Nanobody changes against a DUF4440 protein

The target is a DUF4440 domain-containing protein from Xanthomonadales: MTTRAEILELERAFWQAMVDQQPTKAAALLPEKASMVSMYGVHHFSPAEYVAMAEQGTARVTGFSFSDEEVFFPIDDVAILTYKVRQNFEVDGKPQEMICFDSTTWAKRDGKWLAAAHTETPAQQGKPA

The starting nanobody, numbered sequentially along its chain, is: QVQLVESGGGLVQAGGSLRLSCAASGFLISYADTRWYRQAPGKEREWVAAIPIGSPKTYYADSVKGRFTISRDNAKNTVYLQMNSLKPEDTAVYYCNVVLKIGRGLSADYWGQGTQVTVSA

Computed backbone of the complex, before any changes:
Amino acid sequence: MTTRAEILELERAFWQAMVDQQPTKAAALLPEKASMVSMYGVHHFSPAEYVAMAEQGTARVTGFSFSDEEVFFPIDDVAILTYKVRQNFEVDGKPQEMICFDSTTWAKRDGKWLAAAHTETPAQQGKPA
Amino acid sequence: QVQLVESGGGLVQAGGSLRLSCAASGFLISYADTRWYRQAPGKEREWVAAIPIGSPKTYYADSVKGRFTISRDNAKNTVYLQMNSLKPEDTAVYYCNVVLKIGRGLSADYWGQGTQVTVSA
């Protein structure tokens, strides 16, 4: 039986692969069709498409910290993880920080957990300081 | 669909001023890292100024510090480049560029078509 801690470890592994600039390692955790939903729309991709997209982007995640983590198993082979993330990233070498609310749906297929769907929403929206 | 439209270029004498606009559609400029680049004939494209995602901080190339100001108007979904004390070496096509942080380690870059600035002696 997969535990809450194991799902969190998989999610951290995805984020660490982003920090390490190893999109192939992150893509190894994806099924043949994965989704990302954010304020910029809906994106679907295969592992190969994920790698190509990650290599073309200029924003680079440099650190992360999770809080308020919750894991639900609505059925044995599906885990829903929700959390708040403080992430550090760079655009053109200039550091920035962003707090988001994220979810990942992990699904088990052939004994392997894969990140089927991810959502990310900025915690502070639309208002300048 | 994401679109960037630059405007405000033209012919101006040395010492003059111009304000460039980069009007965005298909996304909120407040959630984009926005930069201005320029390219003079026969030269490589060079970075000029930046205004990061959700930040009041602005950054400038040494060649334009004190003369150029980048700003963001979220209500008009537009980024500006105010260019003062223009010099002939500022002559170039100016490009607006945005970086959208999609999430999951993904981002996307978009470029406008550019606006010509010509500074005569």
């Amino acid at each position: 039986m997969t535990t809450r801690a194991e799902i969190l470890e998989l999610e951290r592994a995805f984020w660490q692969a982003m920090v390490d600039q190893q999109p192939t390692k992150a893509a190894a955790l994806l099924p043949e069709k994965a989704s990302m939903v954010s304020m910029y729309g809906v994106h679907h991709f295969s592992p190969a498409e994920y790698v190509a997209m990650a290599e073309q982007g200029t924003a680079r995640v440099t650190g992360f910290s999770f809080s308020d983590e919750e894991v639900f198993f609505p059925i044995d082979d599906v885990a829903i993880l929700t959390y708040k993330v403080r992430q550090n990233f760079e655009v053109d070498g200039k550091p920035q920080e962003m707090i988001c609310f994220d979810s990942t749906t992990w699904a088990k297929r052939d004994g392997k957990w894969l990140a089927a769907a991810h959502t990310e929403t900025p915690a502070q929206q639309g208002k300048p300081a | 669909q994401v679109q960037l439209v630059e405007s405000g270029g033209g012919l101006v004498q040395a010492g003059g001023s111009l304000r460039l606009s980069c009007a965005a559609s298909g996304f909120l400029i407040s959630y984009a890292d926005t930069r201005w680049y320029r390219q003079a004939p026969g030269k490589e494209r060079e970075w000029v100024a930046a205004i990061p995602i959700g930040s009041p901080k602005t950054y400038y190339a040494d060649s334009v510090k004190g003369r150029f100001t980048i700003s963001r108007d979220n209500a008009k979904n537009t980024v500006y480049l105010q260019m003062n004390s223009l010099k002939p070496e500022d002559t170039a096509v100016y490009y607006c560029n945005v970086v959208l942080k999609i999430g999951r380690g993904l981002s996307a870059d978009y470029w406008g078509q550019g606006t010509q600035v010509t500074v005569s002696a």

Every structure and every effect on binding described here is a computer prediction, not a measurement.

What do G103E, L106F and S107Y do in the binder's CDR3 loop? G103 grazes target M36 and E120, L106 lies against target F45, Y50, M53 and A54, and S107 hydrogen-bonds to the target backbone at T58 and A59.

Result: Predicted affinity falls sharply, and the starting sequence remains the working design. The mutant cannot be placed reliably on the target. Three larger side chains may overcrowd the loop.

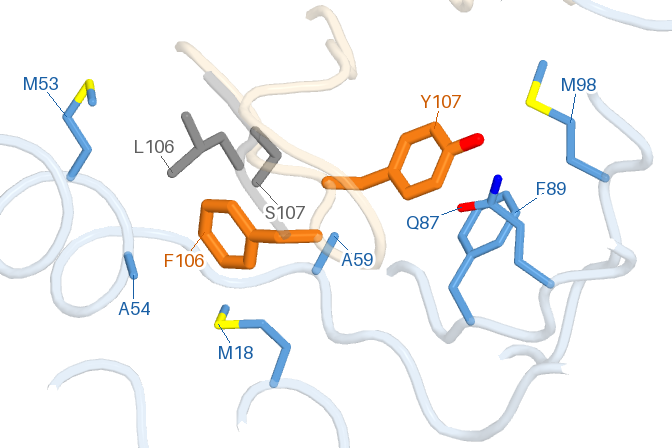
S107Y and L106F near target M53, A54 and A59, with old side chains gray, new ones orange and target residues blue. Throughout, dashed lines are the polar contacts of just the one model drawn; the discussion ignores those that don't recur across predictions.

How does a mutant with L28G, Y31L and G105A fare? In CDR1, L28 brushes target M39, while Y31 rests on target M39, P122 and Q125 and makes a backbone hydrogen bond to Y40. In CDR3, G105 skims target M18, Y50, A54 and V61.

Result: The calculation strongly disfavors it, and it is dropped. G28 has no lasting contact, L31 keeps only target M39, and A105 meets target W15 and M18. Hydrogen bonds from binder D33 and I102 also disappear, so the cost may combine a smaller CDR1 footprint with a shifted CDR3.

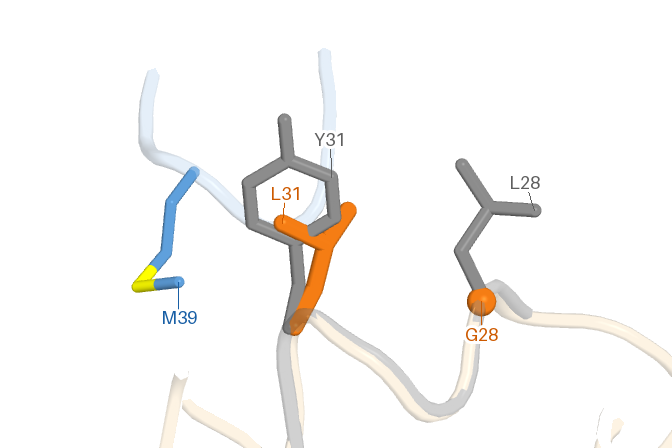
Y31L and L28G beside target M39, with the old binder laid onto the new pose.

What happens with R35G, L100P and G105L? Binder R35 forms a salt bridge with target D92, binder L100 leans on target Y40, and G105 makes only glancing contact.

Result: Predicted affinity drops steeply, leaving the working design as it is. No dependable pose emerges. The missing charge, proline's restricted backbone or the bulk at 105 could each be responsible.

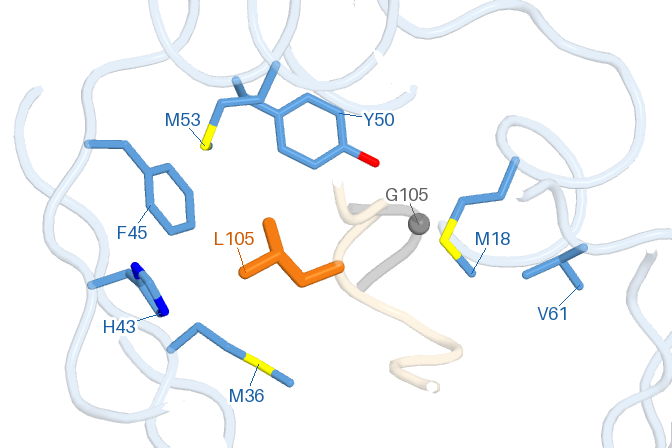
G105L among target M18, M36, F45 and Y50.

What about D33N, I53V and D109N? In CDR1, D33 touches target V91 and hydrogen-bonds to Q96. In CDR2, I53 sits against target F89 and bonds to Q96 through the backbone. In CDR3, D109 touches and hydrogen-bonds to target T58.

Result: Predicted affinity rises, and this mutant becomes the working design. Both asparagines keep their hydrogen bonds and V53 adds target M98, although binder K101 loses its salt bridge to target E120 and framework W47 leaves target K94. Removing a charge beside nonpolar V91 or improving the fit at M98 may help, but no change is isolated.

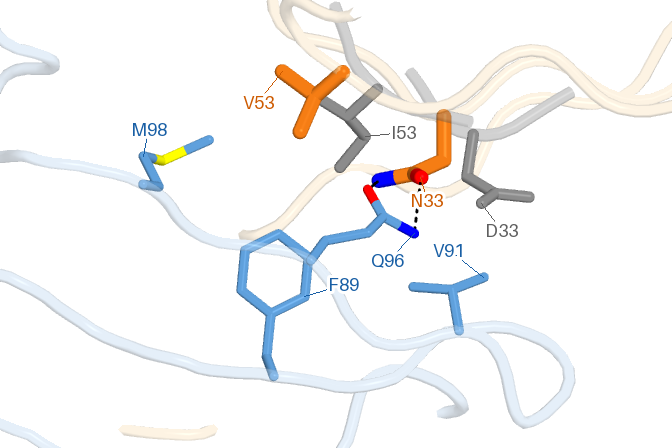
I53V and D33N with target F89, V91, Q96 and M98.

How do I102G, G105L and N109R affect CDR3? I102 contacts target H43 and has a backbone hydrogen bond to S38, G105 lightly meets target M18, A54 and V61, and N109 bonds to target T58.

Result: This mutant is heavily disfavored by the calculation and set aside. Its placement is too uncertain to give contacts. Removing one side chain while enlarging two others may distort the loop.

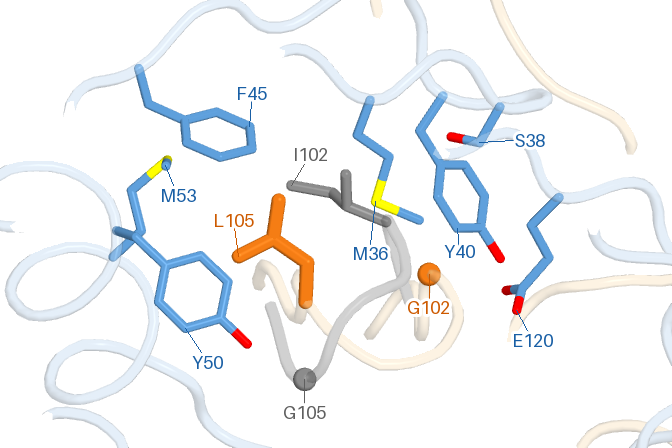
G105L and I102G near target M36, S38, Y40 and F45.

What follows from Y31S, R104H and L106H? Binder Y31 lies on target M39 and P122, and L106 on the patch around target Y50. Binder R104 rests on target F14, M36 and H118, pairs with E11, and hydrogen-bonds to target Y50, T104 and H118.

Result: A large fall in predicted affinity rules out keeping these changes. There is no trustworthy pose, but serine and histidine are plausibly too polar for these largely hydrophobic surfaces.

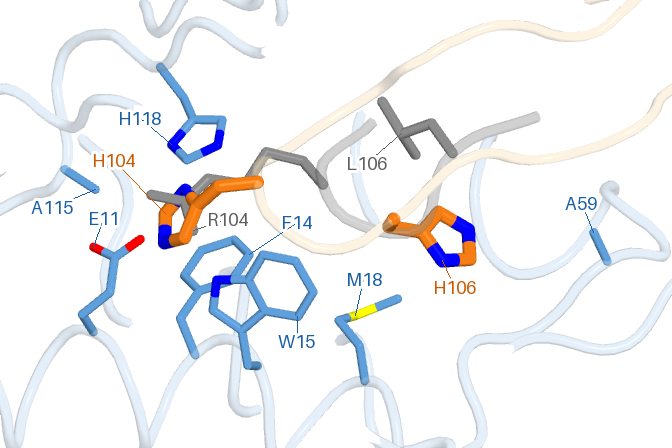
R104H and L106H with target E11, F14, W15 and H118.

Where do N33V, K101I and N109D lead? Binder N33 touches target V91 and bonds to Q96, K101 lies along target A59 and F89 and bonds to Q87, and N109 bonds to target T58.

Result: The calculation favors the mutant, and all three changes are carried forward. V33 nestles against target F89, V91 and Q96, I101 against F89 and M98, and D109 keeps the T58 bond. Binder R35 and V99 gain packing too. Several hydrogen bonds are lost, which suggests that nonpolar contact matters more on these target strands.

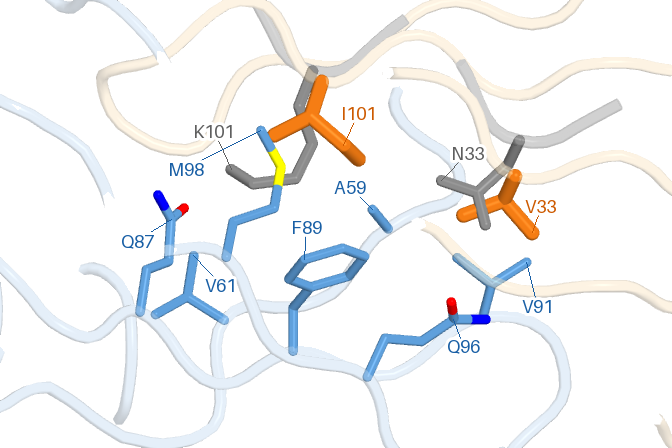
K101I and N33V facing target Q87, F89, V91, Q96 and M98.

What is the effect of V33L, G103W and R104D? Binder V33 covers target F89, V91 and Q96, G103 just reaches target M36 and E120, and R104 lies across target F14, M36 and H118 while pairing with E11.

Result: Predicted affinity falls a long way, and the working design stands. The complex has no reliable arrangement. Tryptophan may not fit at 103, and aspartate at 104 would offer little packing while bringing a like charge toward target E11.

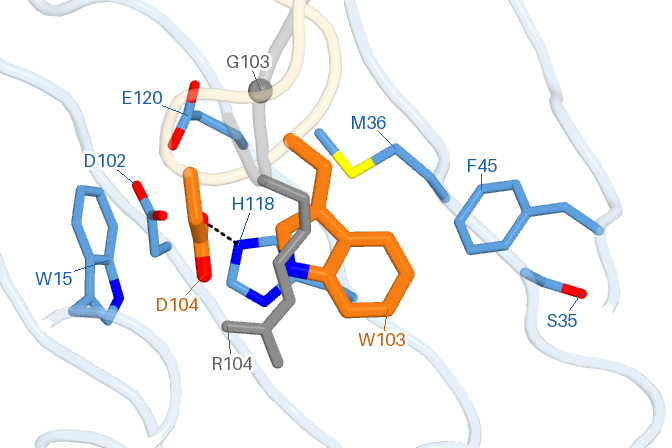
R104D and G103W near target M36, H118 and E120.

And V33D, V53L and I101K? Binder V33 and I101 both contact target F89, while V53 touches target M98 and makes a backbone bond to Q96.

Result: The mutant is strongly disfavored by the calculation and is not kept. D33 and K101 regain hydrogen bonds to target Q96 and Q87, and L53 makes the same contacts as valine. However, 33 loses target F89, 101 loses M98, and binder R35 and V99 shed their added packing. This again points to a preference for nonpolar residues at 33 and 101, though L53 may share the blame.

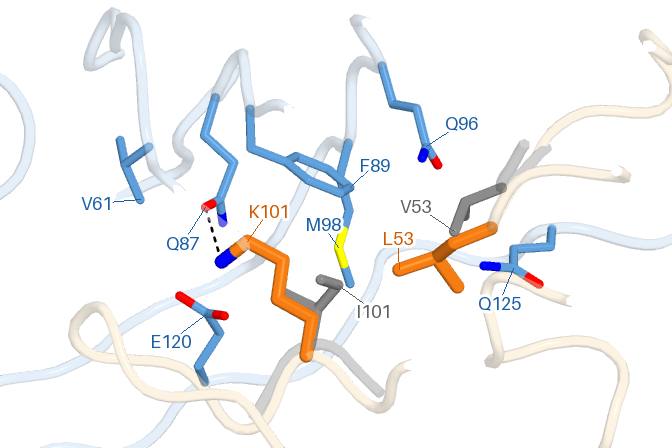
I101K and V53L with target Q87, F89, Q96 and M98.

What comes of P52N and R104L? In CDR2, P52 rests against target Q96. Binder R104 has its salt bridge to target E11, its hydrogen bonds, and its packing on target F14, M36 and H118.

Result: Predicted affinity rises, making this the working design. N52 hydrogen-bonds to target Q96 and the backbone of P95, while binder V33 leaves Q96. L104 gives up arginine's side-chain bonds but retains the packing and the backbone bond to target Y50. The salt bridge therefore seems dispensable, although either change could account for the gain.

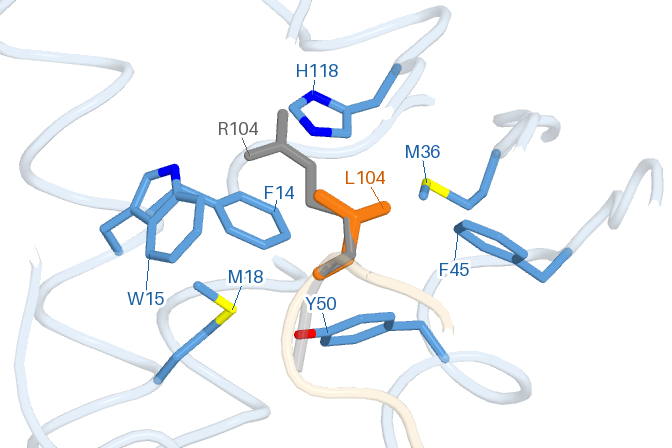
R104L among target F14, M36, Y50 and H118.

How do N52Y and Y59H play out in CDR2? N52 hydrogen-bonds to target P95 and Q96, and Y59 lies against target K94.

Result: The calculation disfavors the pair, so neither is adopted. Y52 touches target K94 and Q96 without either hydrogen bond, and H59 still meets K94. Losing asparagine's bonds is a likely cost, and the smaller ring at 59 may add to it.

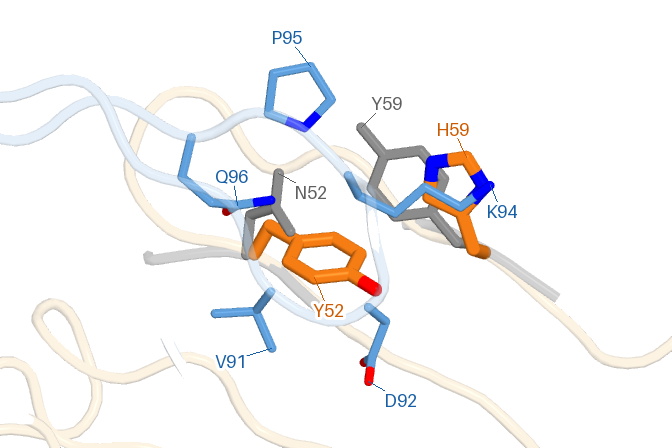
N52Y and Y59H beside target K94, P95 and Q96.

What if the binder takes Y31W, G54T and G105W? Y31 contacts target M39, P122 and Q125. G54 only grazes target Q125, as G105 does target M18 and V61.

Result: Predicted affinity falls markedly, and the mutant is discarded. W31 loses target Q125, T54 bonds to the backbone of target E97, and W105 spreads over target W15, M18, V61, Q87 and F89. Meanwhile binder N52 loses its Q96 bond, and S107 and D109 lose packing. The added bulk may unseat existing contacts.

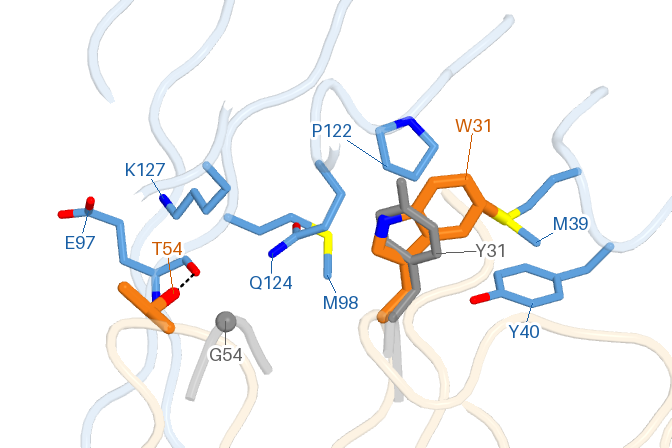
Y31W and G54T with target M39, E97 and P122.

What do G54R, G103S and D109Y bring? Binder G54 brushes target Q125, G103 brushes target M36 and E120, and D109 touches and hydrogen-bonds to target T58.

Result: The working design stays, because predicted affinity falls. R54 bonds to the backbone of target A123 and S103 to target E120, but Y109 hardly reaches T58. The new bonds may not repay the loss of that anchor and of two flexible glycines.

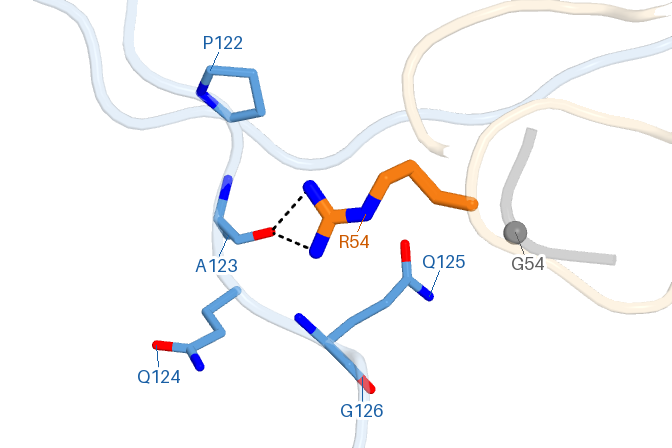
G54R near target A123, Q124 and Q125.

How about G54A and G103N? These binder glycines make only faint contact, the first with target Q125 and the second with target M36 and E120.

Result: The mutant is disfavored by the calculation and left behind. Binder A54 meets target E97, while N103 touches target M36 and bonds to the V37 backbone. Contacts are gained elsewhere as well, so they do not explain the outcome.

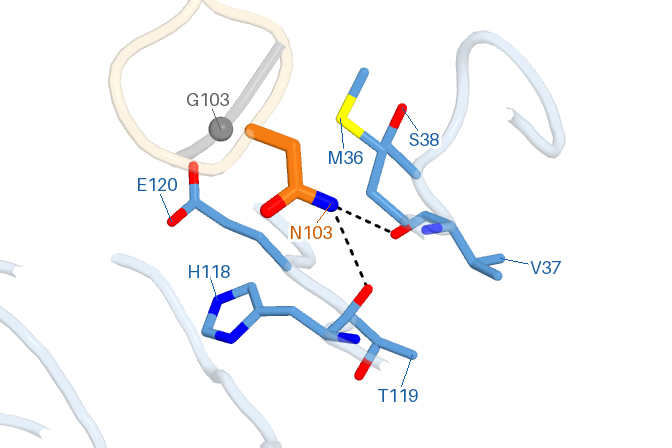
G103N with target M36, V37 and E120.

What happens under N52P, G54L and A108G? Binder N52 bonds to target P95 and Q96, G54 skims target Q125, and A108 in CDR3 has no persistent target contact.

Result: Predicted affinity falls, and the changes are not retained. P52 touches target Q96 without hydrogen bonding, L54 makes a backbone bond to target Q125, and G108 stays out of contact. Binder D109 also loses packing on T58. The result fits a useful role for N52 without isolating it.

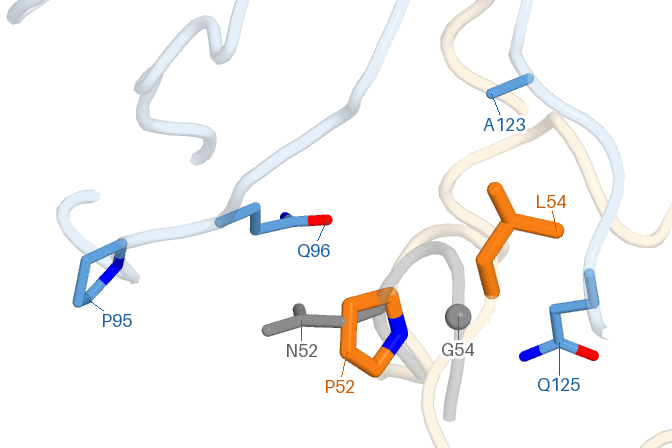
N52P and G54L beside target P95, Q96 and Q125.

How does CDR3 respond to L104P, G105L and D109G? L104 sits on target F14, M36 and H118, G105 lightly touches target M18 and V61, and D109 bonds to target T58.

Result: The calculation disfavors this mutant by a wide margin, and the working design is unchanged. P104 loses target F14, L105 presses on target F14, W15, M18 and V61, and G109 loses the T58 bond. That lost bond and an altered loop shape may outweigh the added packing.

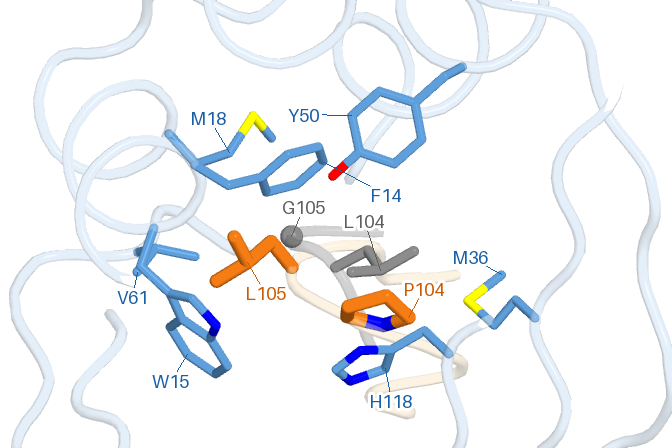
L104P and G105L among target F14, W15, M18 and M36.

The best design overall carries D33V, P52N, I53V, K101I and R104L, with a confidently modelled interface and a predicted affinity far above that of the start: QVQLVESGGGLVQAGGSLRLSCAASGFLISYAVTRWYRQAPGKEREWVAAINVGSPKTYYADSVKGRFTISRDNAKNTVYLQMNSLKPEDTAVYYCNVVLIIGLGLSADYWGQGTQVTVSA

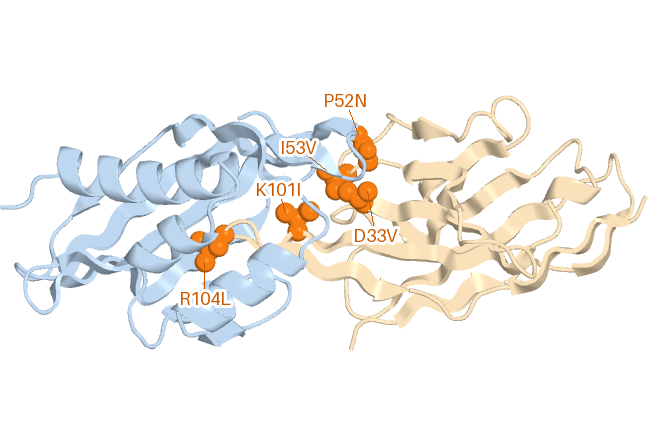
The whole final complex, with the target pale blue, the binder pale orange and side chains that differ from the start as orange spheres.

What does this target want from a binder? The predictions favor moderately sized nonpolar side chains at binder 33, 53 and 101, covering target F89, V91 and M98. Leucine suits 104, against target F14, M36 and H118, and 106, against target Y50, M53 and A54. Binder Y31 and L100 cover target M39 and Y40. Around this packing, the favored design has polar links from N52 to target P95 and Q96, R35 to target D92, and S107 and D109 to target T58.

The predictions argue against the charged pair D33 and K101, against aspartate, histidine or proline at 104, and against replacing the binder's glycines at 54, 103 and 105, even where a side chain adds contacts. Since every mutant combines changes, these preferences for single positions remain inferences.